# Tuning a minibinder against a nucleotidyl transferase domain

The target is a polymerase nucleotidyl transferase domain-containing protein from Hyphomicrobiales, possibly just one domain of it: MMSQDEIKRRILAMQSELQARGVSHIALFGSRARGDARPDSDVDLMIDVDDPRFSIIDLVGVEQDLSEHIGLPVQITLRRSLSERLARATRDERIELF

The starting design is an 89-residue minibinder: MSFREKVLARIEKLDRQLNNFAKNGLNSDYYEDRVDLFKIRVKIIVELARIMRDDKEVIDKSLELIDKFIEVIPEEKEFFEEMKRIVLQ

Predicted complex (target, then binder):
């Protein structure tokens, strides 16, 4: 099973590209952040976007490119879309990457 | 991958996540968190389906997926029925 550290390393390798595409911050959450992931678990990422032109088409593209680069399924959620409950629930497990 | 293929792959991914949730997640301490996350993810599928409203396969698979959400999470039926209405507008 791919380690959390390897997942983090692969995401950070894309930092400049992601920032150029409008992704200002990424955090890992969910089972991969908690350490209770199965080998086939998705990589749950929450992102901030500073570019008002960043569209859902861009989100889908970034998600697929990350999935291909990491070699695991990636699911992106915008941080601003989180409910208050979900934001609190993930606060302590989140691993901020950049 | 074409945009169409990315959309279909996302629908299939969410379907797998729901199947796993139905098997393993219904009694989890994280149930409400997972439901909240699913609602966010379904909203994304609905938005994509609106963009691709002329694509019958995308529309049909989106509606089929939302029906499964109603089956697995019946307490959120009103939310998911509204999502279906938006897809069909």
């Amino acid at each position: 099973m791919m380690s959390q550290d390897e997942i983090k390393r692969r995401i950070l390798a894309m930092q400049s590209e992601l920032q150029a595409r409008g992704v200002s911050h990424i955090a890992l959450f969910g089972s991969r952040a908690r350490g209770d992931a199965r080998p086939d678990s998705d990589v749950d990422l929450m992102i901030d976007v500073d570019d008002p032109r960043f569209s859902i088409i861009d989100l889908v593209g970034v998600e697929q490119d990350l999935s291909e680069h990491i070699g695991l399924p990636v699911q992106i959620t915008l941080r601003r879309s989180l409910s208050e409950r979900l934001a609190r629930a993930t606060r302590d497990e989140r691993i901020e990457l950049f | 991958m074409s945009f169409r293929e990315k959309v279909l792959a996302r629908i299939e991914k969410l379907d797998r996540q729901l199947n796993n949730f139905a098997k393993n997640g219904l009694n989890s301490d994280y149930y409400e968190d997972r439901v909240d996350l699913f609602k966010i993810r379904v909203k994304i599928i609905v938005e994509l389906a609106r963009i691709m409203r002329d694509d019958k396969e995308v529309i049909d698979k989106s509606l089929e997926l939302i029906d499964k959400f109603i089956e697995v999470i019946p307490e959120e039926k009103e939310f998911f029925e509204e999502m279906k209405r938006i897809v069909l507008q």

The binder meets the site mainly through two helices. Helix 1 runs past the target's I57, V60, E63 and Q64 toward D42. Helix 2 covers the target's I56 and a largely nonpolar patch around F29, T77, L82 and L86, and forms salt bridges with the target's D44 and R85.

Each round makes a substitution in the best binder so far, called the parent. All structures and effects on binding described here come from computation, not experiment.

## Round 1: F3E

F3E is a probable wash for predicted binding. The binder's F3, early in helix 1, rests against the target's I57, and glutamate keeps that contact. Elsewhere, binder D33 gains a salt bridge to target R85, while binder D36 loses its hydrogen bond to target S83. An aromatic ring seems optional at position 3. The parent stays as it is.

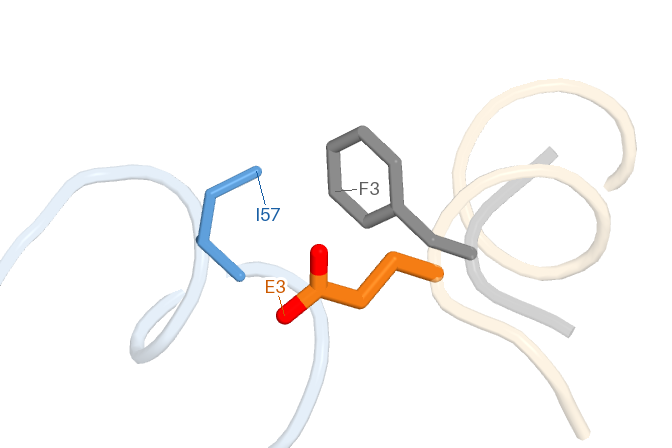
F3E beside the target's I57, with the old side chain in gray, the new one in orange and the target residue in blue. Only one of the repeated predictions is pictured each time, with dashes for its possible hydrogen bonds; the discussion ignores those that don't recur across predictions.

## Round 2: K6Q

K6Q, in helix 1, is predicted to favor binding. Lysine and glutamine both lie against the target's V60 and Q64, so the benefit may come from removing a charge next to the nonpolar valine. Binder I51 also picks up target I57, although some contacts go, including the salt bridge from binder K13 to target E63. K6Q is carried forward.

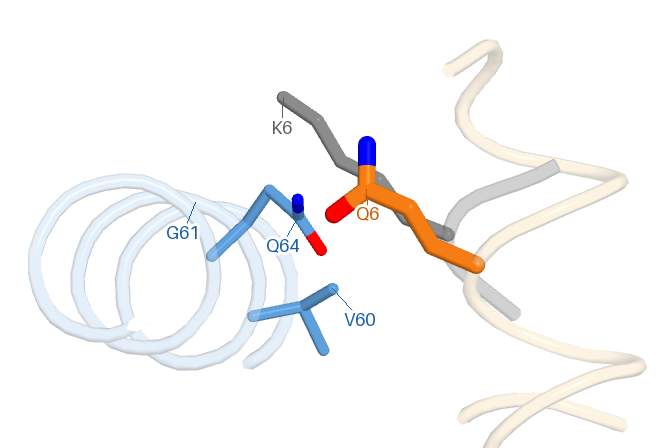
K6Q with the target's V60, G61 and Q64.

## Round 3: I40V

The I40V variant should bind less tightly than the parent. In the middle of helix 2, isoleucine fits against the target's T77, S81 and L82. Valine, one carbon smaller, only grazes T77 and S81 and no longer reaches L82. That carbon probably fills useful space, and the parent keeps I40.

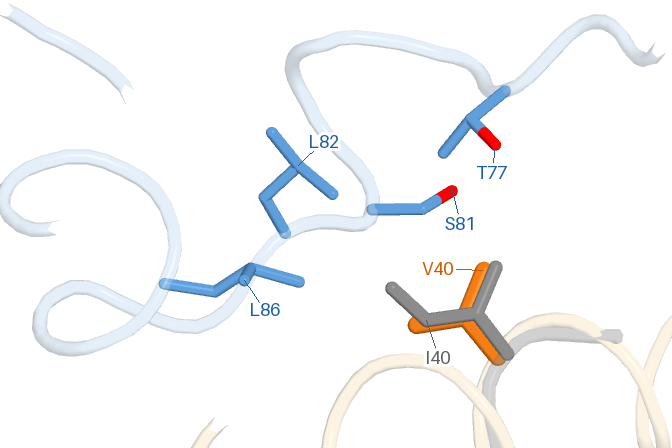
I40V with the target's T77, S81, L82 and L86.

## Round 4: I40N

If we introduce I40N, we can expect looser binding. Asparagine makes hydrogen bonds to the backbone and side chain of the target's S81, but gives up isoleucine's packing. Polar groups must shed water to pair at an interface, so the new bonds may not repay the loss of a snug nonpolar fit. I40 stays.

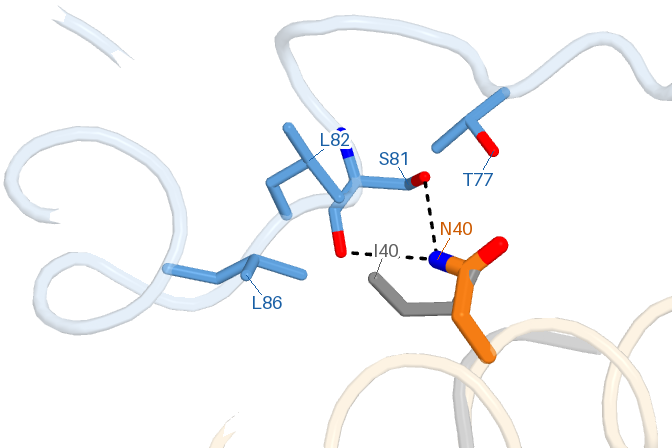
I40N among the target's T77, S81, L82 and L86.

## Round 5: I44T

Set against the parent, I44T is predicted to be worse. This helix 2 position touches the target's I56 before and after, but threonine puts a hydroxyl beside that hydrocarbon side chain, which is a plausible cost. Other contacts shift both ways: binder K13 regains target E63, while binder I51 loses target I57. The substitution is dropped.

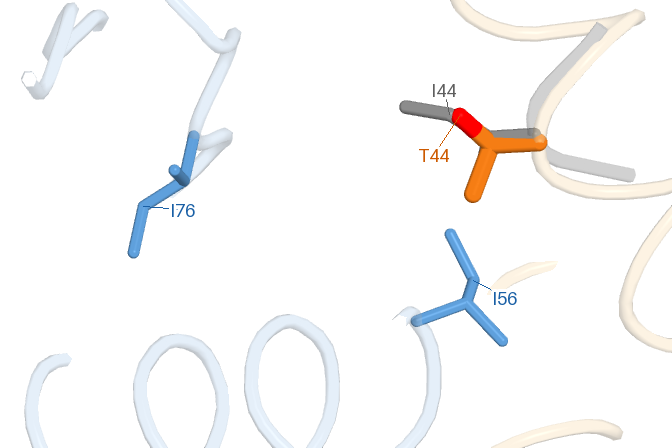
I44T with the target's I56 and I76.

## Round 6: D36S

D36S brings a large predicted impairment. The helix 2 aspartate forms a salt bridge with the target's R85, hydrogen-bonds to S83 and leans on L86. Serine is shorter and uncharged, and just brushes S83 and L86. Since the S83 hydrogen bond disappears in round 1 with no net harm, the lost salt bridge is the likelier cause, perhaps along with the lost packing. D36 stays.

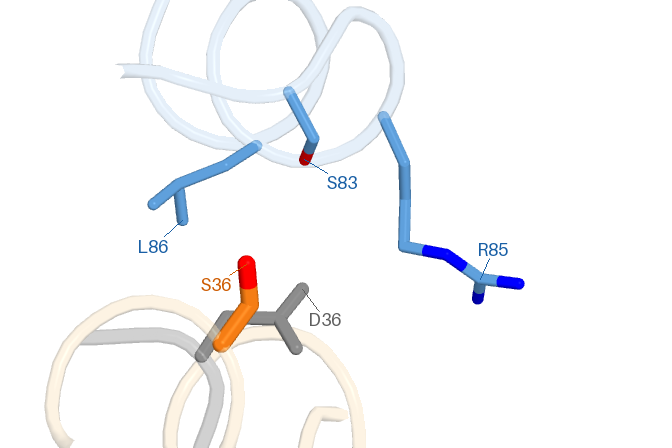
D36S with the target's S83, R85 and L86.

## Round 7: R10Y

R10Y, in helix 1, favors binding in the model. Arginine's salt bridge to the target's E63 gives way to tyrosine packing against the same residue, and binder K13 recovers its own salt bridge to E63. The two binder residues may be dividing the work, with the ring supplying surface and the lysine supplying charge. Among other shifts, binder M1 regains target Q64 and binder D36 loses its hydrogen bond to target S83. The parent is now K6Q+R10Y.

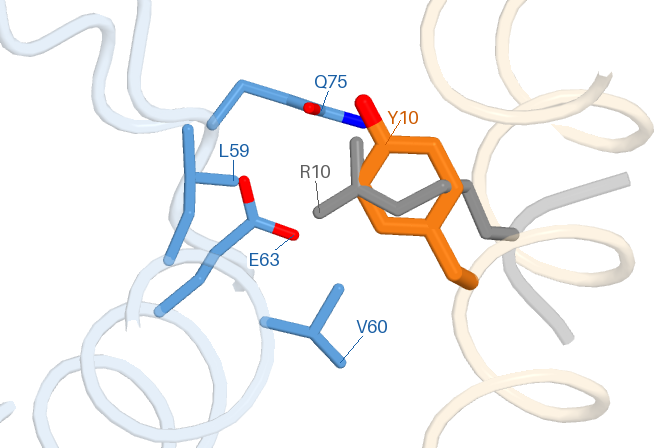
R10Y with the target's L59, V60, E63 and Q75.

## Round 8: L37T

The L37T variant is expected to hold the target less tightly than the parent does. From helix 2, leucine spans the target's F29 and L86. The shorter, more polar threonine loses F29 and makes only glancing contact with L86, which likely leaves this patch poorly covered. L37 is retained.

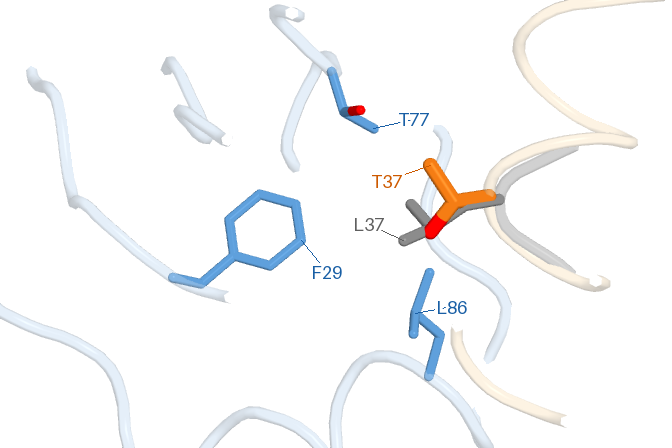
L37T with the target's F29, T77 and L86.

## Round 9: I44V

If we make I44V, predicted binding holds steady. Valine still sits against the target's I56. It is close to threonine in size and shape, so the contrast with round 5 suggests that polarity, more than lost bulk, is the trouble there. With no clear gain, the parent keeps I44.

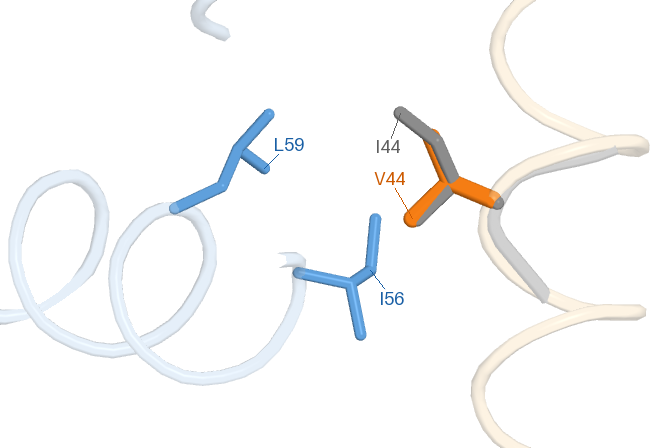
I44V with the target's I56 and L59.

## Round 10: E47Q

Compared with the parent, E47Q is computed to be about equivalent. Both side chains reach from helix 2 to the target's I56, and no other contact changes. The contact probably relies on the shape they share, with the charge adding little. The parent is unchanged.

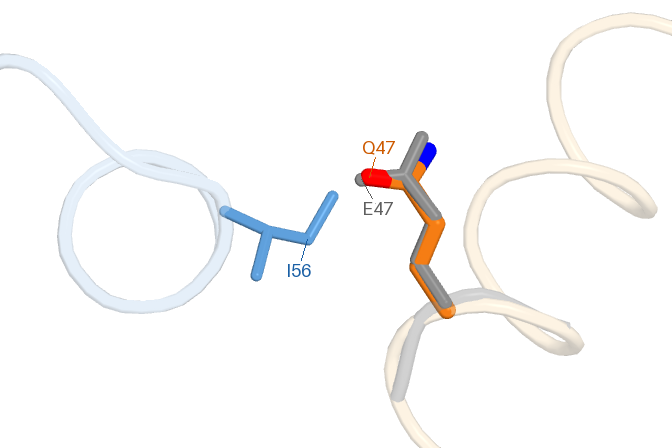
E47Q beside the target's I56.

## Round 11: E32F

E32F makes little predicted difference. Near the start of helix 2, E32 holds the target's R85 through a salt bridge and a backbone hydrogen bond, whereas phenylalanine hardly meets it. Binder D33 loses its salt bridge to R85 too. Binder D36 keeps its bridge and regains the hydrogen bond to target S83, which may be why those losses are tolerated. E32 stays.

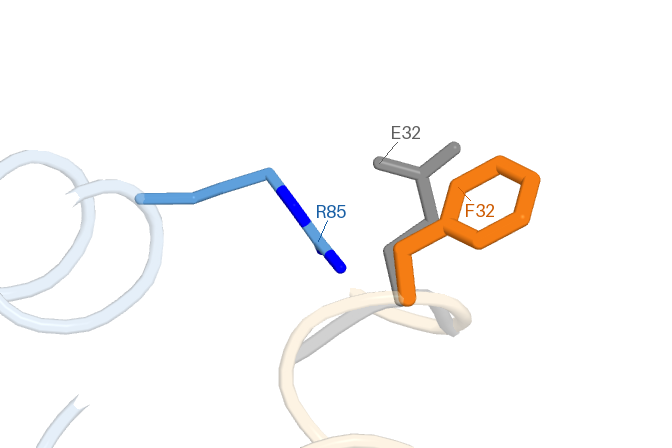
E32F beside the target's R85.

## Round 12: K13N

K13N, in helix 1, has a roughly neutral influence on modelled binding. Lysine pairs with the target's E63, hydrogen-bonds to the backbone of V74 and lies along Q75, while asparagine has no lasting contact with the target. Compensation may come from binder R16, which now forms a salt bridge with target D42 and touches target P73. The parent keeps K13.

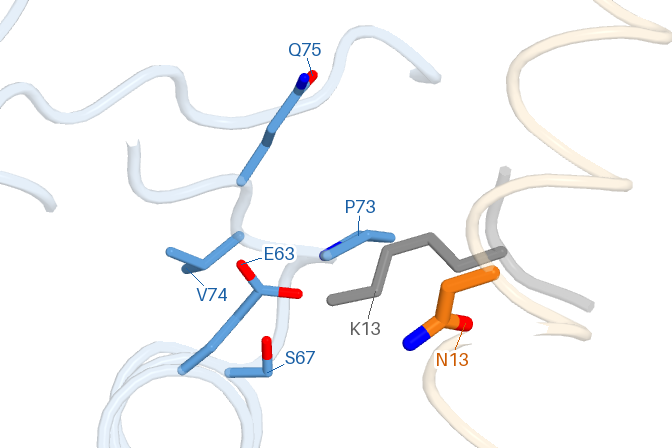
K13N with the target's E63, S67, P73, V74 and Q75.

## Round 13: L37F

The L37F variant should bind about as well as the parent. The ring keeps the target's F29 and L86 and extends to L82 and T90. Meanwhile, the neighboring binder residue I40 loses target T77 and L82. The larger side chain appears to redistribute packing without improving it, and it is not carried forward.

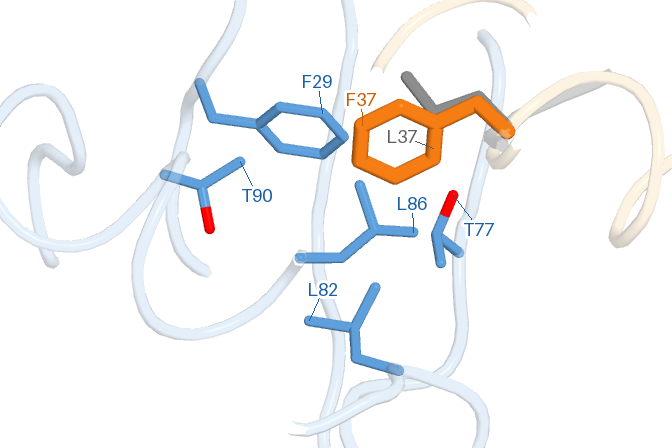
L37F with the target's F29, T77, L82, L86 and T90.

## Round 14: Q6I

With Q6I in place, we can expect much the same binding. In the current parent, glutamine touches the target's V60, and isoleucine touches both V60 and Q64. A polar and a nonpolar residue serving equally well fits the idea that round 2 is mostly about shedding lysine's charge. Q6 remains.

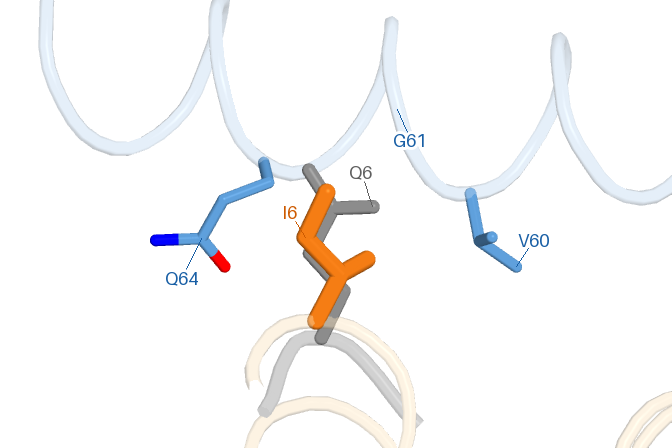
Q6I with the target's V60, G61 and Q64.

## Round 15: I44F

Next to the parent, I44F comes out worse in the prediction. Phenylalanine keeps the target's I56 and adds L59 and V60, so the contacts alone do not explain the result. The ring may be too bulky to sit comfortably where isoleucine and valine both fit. I44 stays.

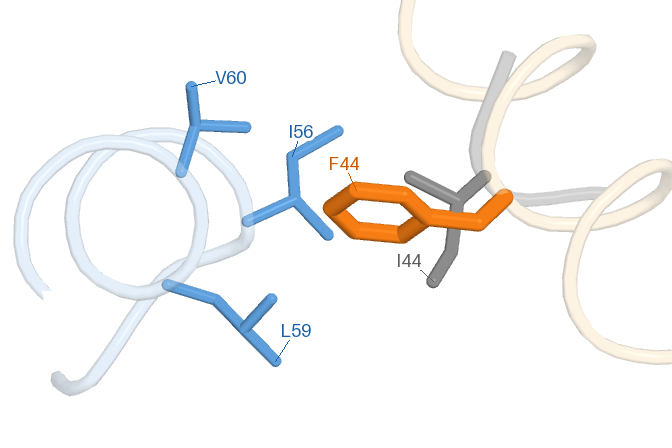
I44F with the target's I56, L59 and V60.

## Round 16: L37K

L37K is a probable draw in modelled binding. Lysine gives up the target's L86, but still lies against F29 and adds a salt bridge to the target's D44. Its long hydrocarbon stem can plausibly stand in for part of a leucine. Leucine, phenylalanine and lysine all reach F29 and threonine does not, which suggests that reach is what matters here. The parent keeps L37.

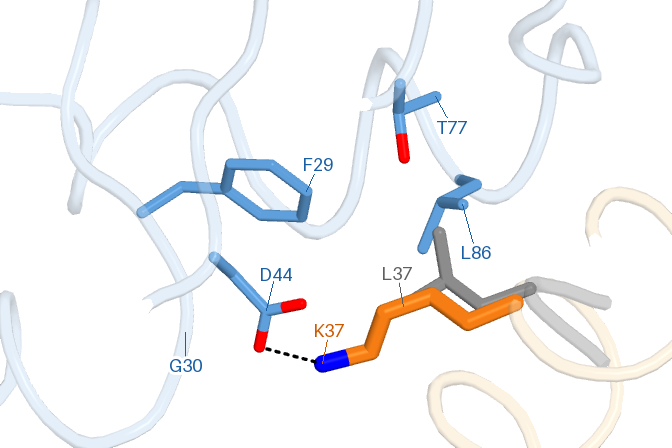
L37K with the target's F29, G30, D44, T77 and L86.

## Round 17: R34N

R34N, in the binder's helix 2, is predicted to favor binding. Neither arginine nor asparagine makes a stable contact with the target, so the effect is presumably indirect. Elsewhere, binder Q6 meets target Q64, binder Y10 hydrogen-bonds to target Q75, and binder R16 pairs with target D42. Binder Q17 stops packing against target Q75, and binder E32 loses its salt bridge to target R85. Each of the gains also appears in a neutral round, so none is a clear explanation. R34N is carried forward.

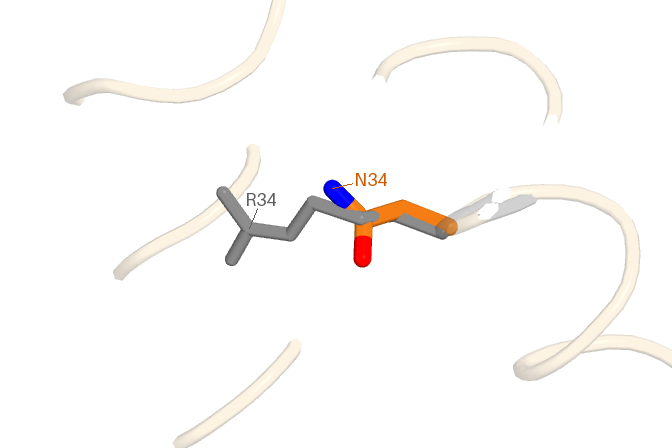
R34N on the binder, with no target residue close enough to be drawn.

## The resulting design

The best design of the series is K6Q+R10Y+R34N, which is predicted to bind far better than the start and has a confidently modelled interface.

Its sequence is: MSFREQVLAYIEKLDRQLNNFAKNGLNSDYYEDNVDLFKIRVKIIVELARIMRDDKEVIDKSLELIDKFIEVIPEEKEFFEEMKRIVLQ

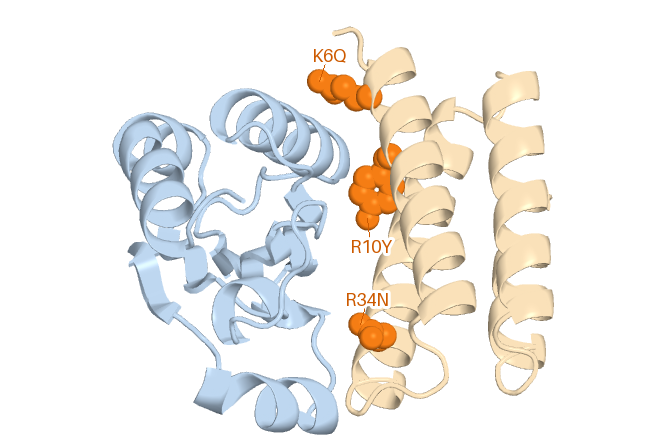
The whole complex, with the target in pale blue, the binder in pale orange and the side chains that differ from the start as orange spheres.

## What this target wants from a binder

The predictions put the most weight on one face of helix 2, at binder positions 36, 37, 40 and 44. They favor aspartate at 36 to pair with target R85, and a side chain at 37 long enough to reach target F29. At 40 they favor isoleucine against target T77, S81 and L82, and at 44 a modest aliphatic residue, isoleucine or valine, against target I56.

On helix 1, they favor an uncharged residue such as glutamine or isoleucine at 6, beside target V60, and tyrosine over arginine at 10, beside target E63. Away from direct contact, asparagine does better than arginine at binder position 34. Binder positions 3, 13, 32 and 47 each tolerate the one substitution tried.

The changes to avoid, on these predictions, are shortening binder residues 36, 37 or 40, putting a polar side chain at 40 or 44, and placing a bulky ring at 44. At these positions, a good fit appears to matter more than extra contacts.